An arginine on one strand of the flagellar assembly factor FliW, from Carboxydothermus hydrogenoformans, stands out at this site: it pairs with glutamates from both CDR-H1 and CDR-H3 of the starting antibody Fv.

FliW: MFILRLFSPAFGEIEADESQIFSFPEGLPGFSHLKKFLLIRHRDNSPFFFLIAIDEPEIYFILIEPSRLLADYHVELSCEQQGLLHLSEETPVLSLNIVRIPPEAKEMIINLKAPVVFNLQEKIARQIILDADYPVRYPIPLSKVKEKADAGTK

Starting Fv: VH: QVQLQQSGPGLVKPSQTLSLTCAISGDSVSSFEAAWNWIRQSPSRGLEWLGRTRYRMNWYNDYAESVKSRITINPDTSKNQFSLQLNSVTPEDTAVYYCARDLYETGWIWGAFDIWGQGTMVTVSS VL: DIQMTQSPSSLSASVGDRVTITCRTSQRINSYLHWYQQKPGKAPKLLIGVVSTLQSGVPSRFSGSGSGTDFTLTISSLQPEDFATYYCQQSDTFGQGTKVEIK

Computed backbone of the complex, before any changes:
């Protein structure tokens, strides 16, 4: 059932299911006024997602599922952080990391310190600063991203 | 390497407009990965962030609530600089004014001011 | 919105002393905490970014730690050039500063 249609300069016309819409009670850094985002997986068996602001669809972020690339990366939330996201033991959670791909890039830069954590049941999300000492700028060659993504096919 | 060079008058009369300029070399005022800030410091109040301008497909300006009604920060891409205008100044606006770059990366809060201008002492007095 | 309090406001110390400065926030921050050193007549200098990451050229005697609402800057063995004022900062807010003076 299609509930939302919007236009994004980067993506053209988008049709979205309400299950893809997340409330960001505090927005994102620099965009605190943007409270609702559309989460779209990049097509196929891609580790990439797009997070698109509903009220200003020219604003978007590229996210990656880190488990596809980084076996030892663990998202551990404090009790307070779990409460802010309304998480319990049974709550389905998705954790994605914002990435930046500089122009003419041979590398992708992942923010491992501050994942975006999604409560898939209540459809709320927040960017969370982890207590663990992960880097904010973790470079990874784009060739390794493609290699690992292809290995995950089938 | 990135450098910030400030210019502007050091003495302003009460009720007038304080106007400062910060010229950027080694980076662009429209850089997608940076934001351009004004910060002031007085002996009694310490460091006080005033506002920023940044380009993220659109220009966004953020201003501290304490000065929001009086402040304007303007980028100038042709001169690769940004300015501060603070209207209706009083002696309480006497401070050293700094421009600063912060490391702003889309999708997270940084606000680490890694490059600072040399500072401009501005005295508001008749 | 978020209030930041440094402790102490000032301290006197001798060369070689271990110095600890704390920064306490009024609530858990959803941002990164940074530390600056400022000497008289100079602009602040970013010392430690993102809680614990030393900036290029900063001596290893400086370290940062903390999470949630409590953060610390430590100078393991104070040197003559370390007498300065230190500030914590997150988002658009600075602490009130800690002045480190020679005893």
């Amino acid at each position: 059932m299609f509930i939302l249609r919007l236009f994004s300069p980067a993506f053209g016309e988008i049709e979205a299911d309400e299950s893809q819409i997340f409330s960001f009670p505090e927005g994102l850094p620099g965009f605190s006024h943007l409270k609702k985002f559309l989460l779209i997986r990049h097509r196929d068996n891609s580790p990439f997602f797009f997070l698109i602001a509903i009220d200003e669809p020219e604003i978007y972020f590229i996210l990656i599922e880190p488990s596809r690339l980084l076996a030892d990366y663990h998202v551990e939330l404090s009790c307070e952080q779990q409460g802010l996201l309304h998480l319990s033991e049974e709550t389905p959670v998705l954790s994605l990391n914002i990435v930046r791909i500089p122009p003419e890039a041979k590398e992708m830069i992942i923010n491992l310190k501050a994942p975006v954590v999604f409560n898939l049941q209540e459809k709320i999300a927040r960017q969370i600063i982890l207590d663990a000492d992960y880097p904010v700028r973790y470079p990874i060659p784009l060739s390794k991203v493609k290699e690992k993504a292809d290995a995950g096919t089938k | 390497q990135v450098q910030l060079q400030q210019s502007g008058p050091g003495l302003v009369k009460p009720s007038q407009t304080l106007s400062l300029t910060c010229a950027i070399s080694g980076d662009s005022v429209s850089s997608f990965e940076a934001a351009w800030n004004w910060i002031r410091q007085s002996p009694s109040r310490g460091l006080e962030w005033l506002g920023r301008t940044r380009y993220r497909m659109n220009w966004y300006n953020d201003y501290a609530e304490s000065v929001k009604s009086r402040i304007t920060i303007n980028p100038d891409t042709s001169k690769n600089q940004f300015s501060l205008q603070l209207n209706s100044v009083t002696p309480e606006d006497t401070a050293v004014y700094y421009c600063a770059r912060d490391l702003y990366e889309t999708g997270w809060i940084w606000g680490a001011f890694d490059i600072w201008g040399q500072g401009t002492m501005v005295t508001v007095s008749s | 919105d978020i209030q930041m309090t440094q402790s102490p406001s000032s301290l006197s110390a001798s060369v070689g002393d271990r110095v600890t400065i704390t920064c306490r926030t009024s609530q858990r921050i959803n941002s990164y905490l940074h530390w600056y050193q400022q000497k008289p007549g100079k602009a602040p200098k970013l010392l430690i970014g993102v809680v614990s990451t030393l900036q290029s050229g900063v001596p290893s005697r400086f370290s940062g730690s903390g999470s949630g609402t409590d953060f610390t800057l430590t100078i393991s063995s104070l040197q003559p050039e370390d007498f300065a004022t230190y500030y914590c900062q997150q988002s658009d807010t600075f602490g009130q500063g800690t002045k480190v003076e020679i005893k």

Numbering is sequential along each chain; antibody residues carry VH or VL, and all others belong to FliW. Every structure here, and every gain, loss or tie, is computed rather than measured.

That arginine, Arg100, meets VH Glu33 and VH Glu105. Nearby, VH Trp108 lies against Ile98, Asn111 and Val136. CDR-H2 covers the loops around Gly30 and Glu58, while VL Arg28 forms salt bridges with Glu80 and Asp131. Each variant is compared with its parent, the best design so far.

VH Trp110→Met + VL Val50→Phe leaves the modelled interface about level. VH Trp110 only grazes Val136 and Arg137, and methionine finds no lasting partner. In CDR-L2, phenylalanine rests on Val136 just as valine does, so the larger hydrophobic group seems to repeat the same job. Neither replacement is kept.

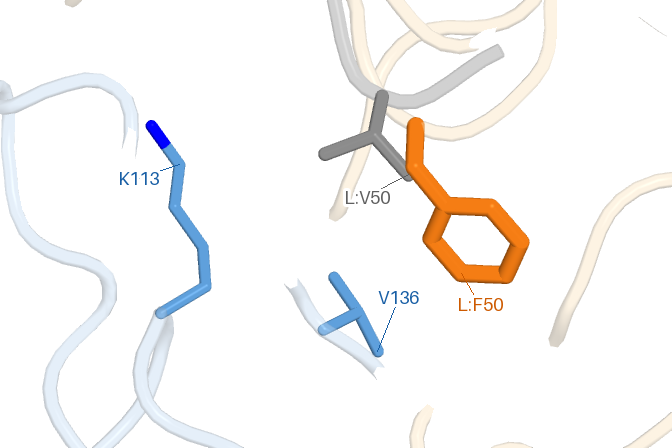
VL Val50→Phe beside Lys113 and Val136, with the old side chain gray, the new one orange and FliW residues blue. Each close-up shows one of several predicted models, with close polar atoms joined by dashes; only those that persist from model to model count as bonds in the text.

With VH Tyr60→Asn + VL Val50→Tyr, the modelled interface deteriorates sharply. In the parent, VH Tyr60 leans on His33 and hydrogen-bonds to Glu56, and VL Val50 touches Val136. The variant cannot be placed reliably on FliW. Losing a ring in CDR-H2 or adding one in CDR-L2 could be responsible, but the effects cannot be separated.

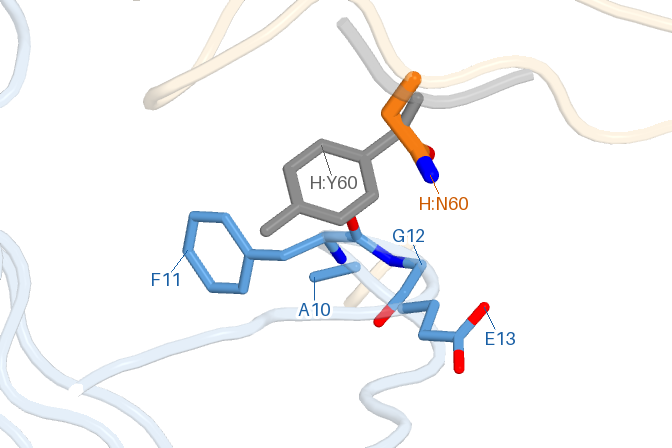
VH Tyr60→Asn, with the parent overlaid on the new pose, near FliW Ala10, Phe11, Gly12 and Glu13.

VH Phe32→Arg + VL Val50→Ala is expected to help, and becomes the parent. Neither side chain at VH 32 holds a contact, and the small alanine only brushes Val136. CDR-H3 adjusts: VH Trp108 picks up Ile110, and VH Trp110 takes over Pro29 from VH Ile109. Meanwhile VH Arg54 loses its hydrogen bond to the Gly30 backbone. The benefit may be indirect, and cannot be assigned to either replacement alone.

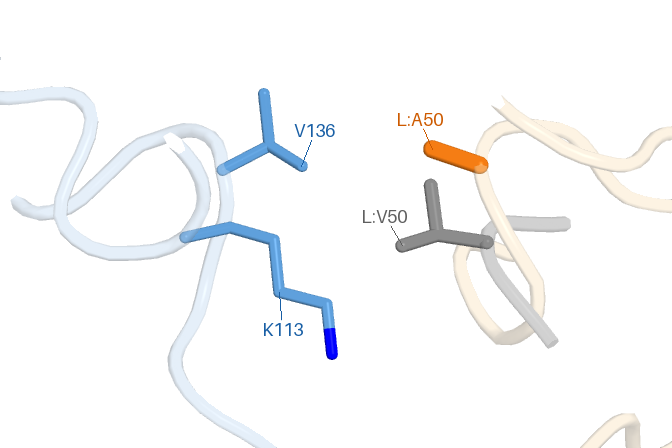
VL Val50→Ala with FliW Lys113 and Val136.

VL Arg28→Lys is expected to hurt badly. This CDR-L1 arginine lies along Glu80 and Gln81 and bridges to Glu80 and Asp131, whereas the lysine variant yields no trustworthy pose. Keeping the positive charge is evidently not enough in this parent, though the contacts cannot tell us why.

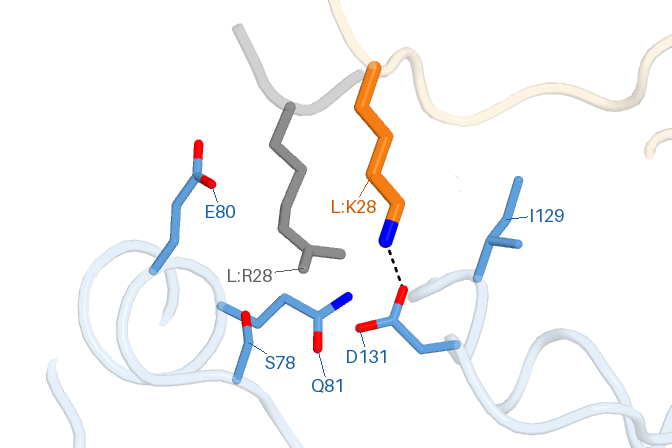
VL Arg28→Lys among FliW Glu80, Gln81 and Asp131.

After VL Asn30→Tyr, the modelled interface deteriorates greatly. The asparagine, also in CDR-L1, sits just within reach of Glu26 and Ile129. With tyrosine there is no dependable arrangement to inspect, so crowding by the much larger ring is only a plausible guess.

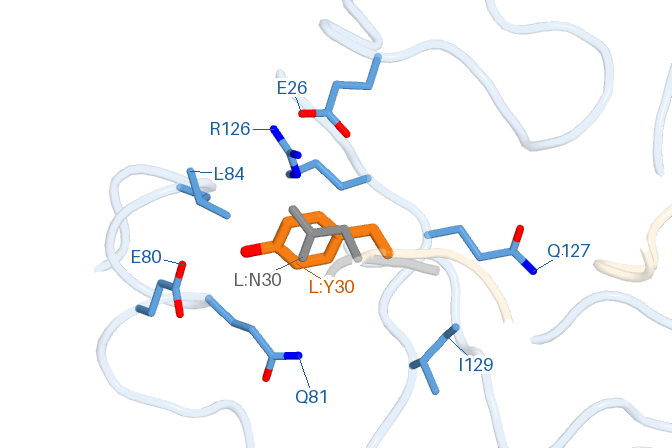
VL Asn30→Tyr with surrounding FliW residues, including Glu26, Gln127 and Ile129.

VH Arg54→Tyr improves the modelled interface slightly and is carried forward. The arginine skims Gly30 and His33, and the tyrosine is similarly loose against Ser32 and His33. Its CDR-H2 neighbour VH Arg56, however, gains a hydrogen bond to the Gly30 backbone, so the small benefit may come from how the loop settles.

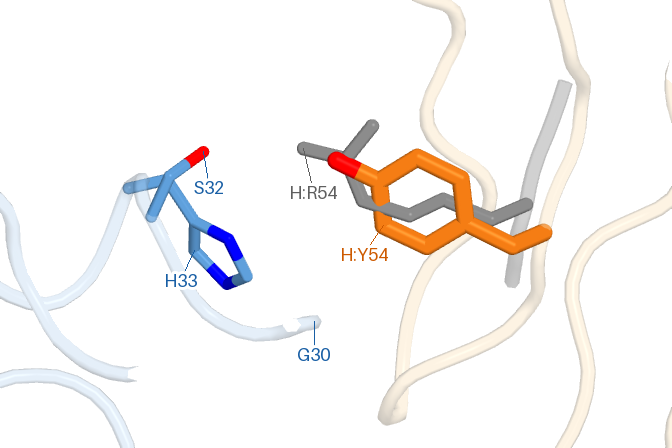
VH Arg54→Tyr next to FliW Gly30, Ser32 and His33.

With VH Trp108→Leu, the modelled interface improves by a wide margin, giving a new parent. The tryptophan spreads over Val99, Arg100, Ile109, Ile110, Asn111, Val136 and Arg137. Leucine confines itself to Arg100, Ile109 and Asn111, and its backbone now hydrogen-bonds to Asn111. VH Ile109 also reaches Val136, although VH Gly107 loses its backbone bond to Gln127. A compact hydrophobic side chain probably lets CDR-H3 seat its main chain better, which can be worth more than broad coverage.

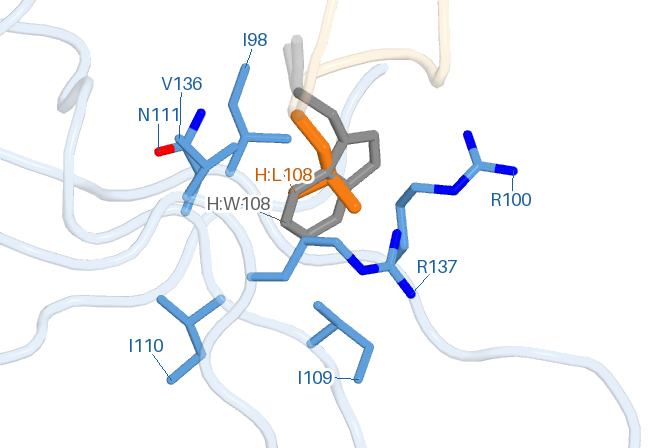
VH Trp108→Leu amid FliW Ile98, Arg100, Ile109, Asn111 and Val136.

VH Tyr54→His makes no appreciable difference to the prediction. Where tyrosine hardly reaches Gly30 and Ser32, histidine sits against Gly30 and bonds to its backbone. The pose shifts, and VH Asn58 gains a hydrogen bond to Glu58, but VH Glu33 leaves Arg100 and VH Arg56 gives up its own Gly30 bond. The exchanges appear to cancel, and tyrosine stays.

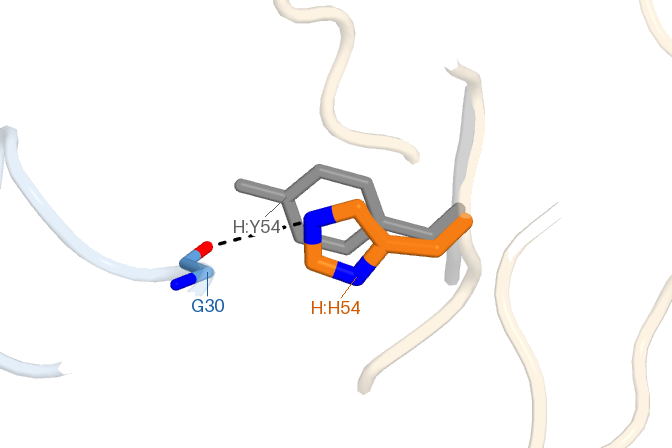
VH Tyr54→His at FliW Gly30, with the parent overlaid on the new pose.

The framework replacement VL Gly49→Phe is expected to hurt. Glycine has no stable contact, and the ring only just reaches Arg137. VH Tyr104 gains a hydrogen bond to the Pro29 backbone, and the VL Gly68 backbone gains one to Asp131, but VH Glu33 loses Arg100 and VH Arg56 leaves His33. Any cost seems indirect, and the variant is set aside.

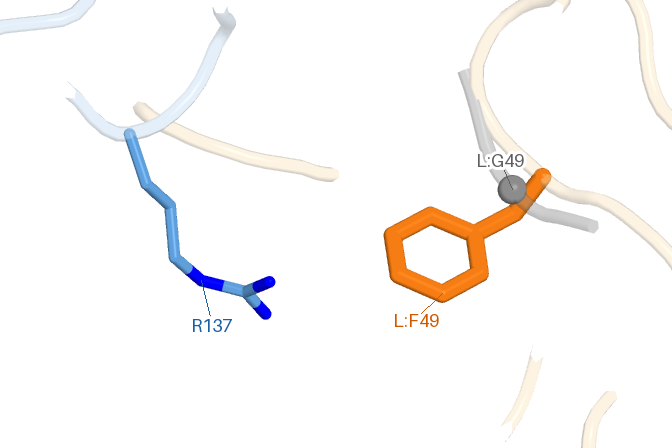
VL Gly49→Phe with FliW Arg137.

For VH Tyr60→His, the predicted result is a tie, so the parent stands. Tyrosine's packing against His33 and hydrogen bond to Glu56 shrink to a faint touch on His33. CDR-H3 may compensate, as VH Tyr104 engages Pro29 and Phe31 and VH Gly107 recovers its bond to Gln127.

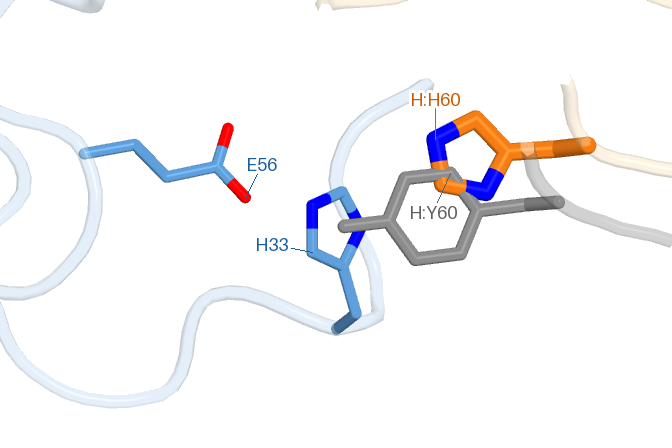
VH Tyr60→His beside FliW His33 and Glu56.

VL Gly49→Tyr is expected to help a little, and is kept. Like glycine, tyrosine has no lasting contact with FliW. Hydrogen bonds appear elsewhere, from VH Tyr104 to Pro29, VH Gly107 to Gln127 and VL Gly68 to Asp131, while VH Arg56 leaves His33. Unlike the phenylalanine variant, this one retains the salt bridge to Arg100. That may contribute, but the contacts do not show how a hydroxyl makes the difference.

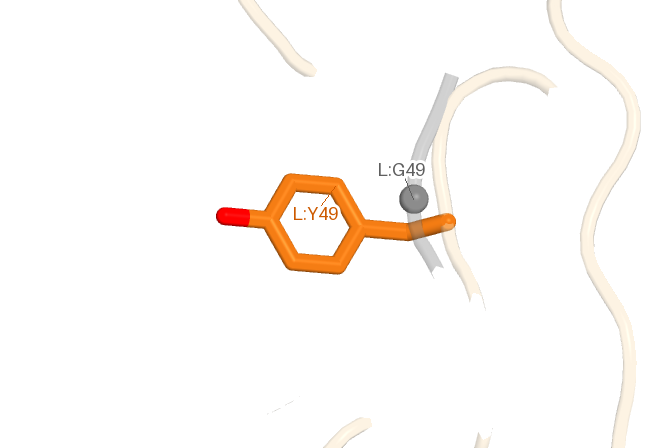
VL Gly49→Tyr, with no FliW residue near enough to draw.

The modelled interface with VH Gly107→Ser is essentially as good as before. Serine preserves the backbone bonds to Asn111 and Gln127 and adds contact with Ile98, while VH Leu108 slips off Ile109 and VL Gly68 loses Asp131. There seems to be room for a small side chain but little reward, and glycine remains.

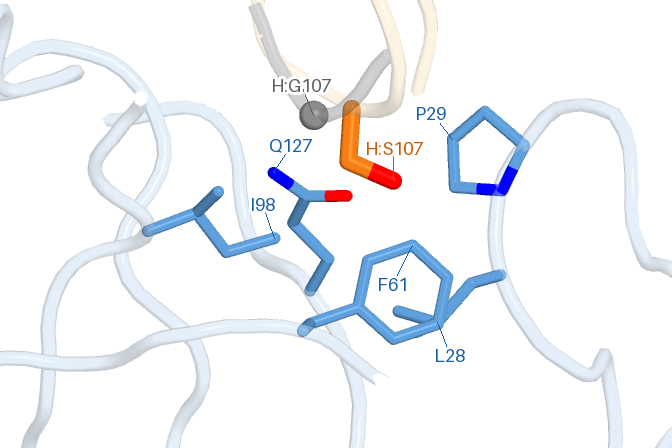
VH Gly107→Ser among FliW Pro29, Phe61, Ile98 and Gln127.

VL Arg28→Thr comes out neutral and is not adopted. The salt bridges to Glu80 and Asp131 disappear, leaving a glancing contact with Glu80. New packing elsewhere, including VH Leu108 on Arg137 and VH Trp110 on Ile129, may offset this. Since this parent can spare the arginine, lost salt bridges are an inadequate explanation for the lysine result, which arises in a different background.

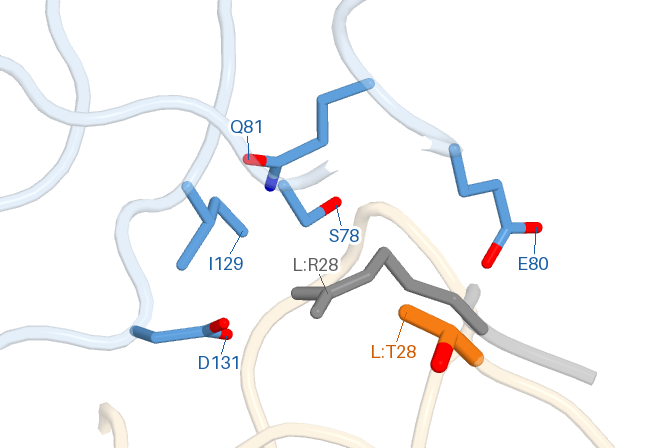
VL Arg28→Thr among FliW Glu80, Gln81 and Asp131.

With VH Gly107→Arg + VH Trp110→Val, the modelled interface deteriorates. Arginine lies against Phe61 and bonds to the backbone of FliW Tyr60, but glycine's bonds to Asn111 and Gln127 are gone. Valine touches Val136 instead of tryptophan's partners Pro29 and Gln127, and VH Glu33 loses Arg100. Together the replacements seem to unseat CDR-H3, though neither can be blamed alone.

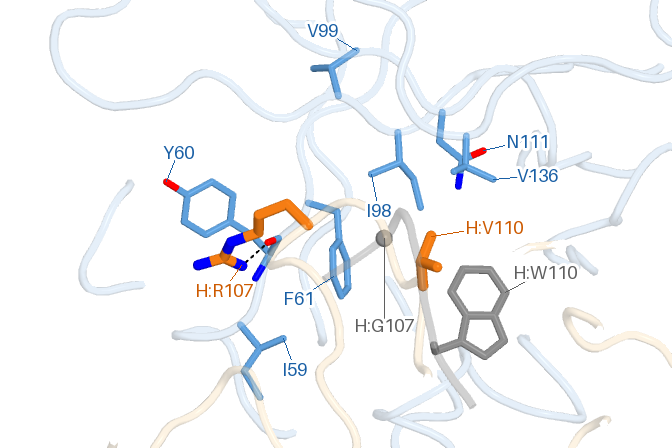
VH Gly107→Arg + VH Trp110→Val near FliW Tyr60, Phe61, Asn111 and Val136.

The best design overall is the VL Gly49→Tyr variant, which also carries VH Phe32→Arg + VH Arg54→Tyr + VH Trp108→Leu + VL Val50→Ala. Its interface is confidently modelled and ranks far above that of the start.

Its sequence: VH: QVQLQQSGPGLVKPSQTLSLTCAISGDSVSSREAAWNWIRQSPSRGLEWLGRTYYRMNWYNDYAESVKSRITINPDTSKNQFSLQLNSVTPEDTAVYYCARDLYETGLIWGAFDIWGQGTMVTVSS VL: DIQMTQSPSSLSASVGDRVTITCRTSQRINSYLHWYQQKPGKAPKLLIYAVSTLQSGVPSRFSGSGSGTDFTLTISSLQPEDFATYYCQQSDTFGQGTKVEIK

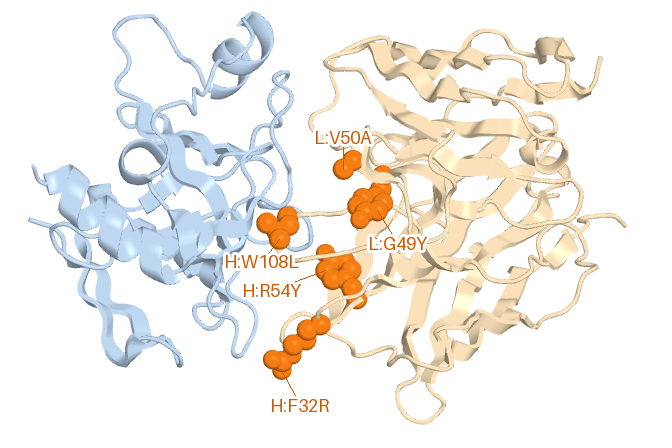
The whole final complex, with FliW pale blue, the Fv pale orange and side chains that differ from the start as orange spheres.

Against FliW, the predictions favor a CDR-H3 that combines hydrophobic packing with backbone hydrogen bonds. The clearest preference is leucine over tryptophan at VH 108, against Arg100, Ile109 and Asn111. Glycine or serine at VH 107 keeps the main chain bonded to Asn111 and Gln127. Around this core, the best model has acidic VH Glu33 and VH Glu105 facing Arg100 and Arg137, aromatic VH Tyr104 and VH Trp110 on Pro29, and VL Tyr32 spanning Asn111, Ile129 and Val136, although none of these is varied alone.

Toward the edges, tyrosine or histidine suits VH 54 and VH 60, tyrosine is mildly favored at VL 49, and VL 28 accepts arginine or threonine in the best design. Arginine at VH 32 and alanine at VL 50 are supported only as a pair. The predictions argue against tyrosine at VL 30, phenylalanine at VL 49 and, in the parent tested, lysine at VL 28. They also disfavor asparagine at VH 60 combined with tyrosine at VL 50, and arginine at VH 107 combined with valine at VH 110.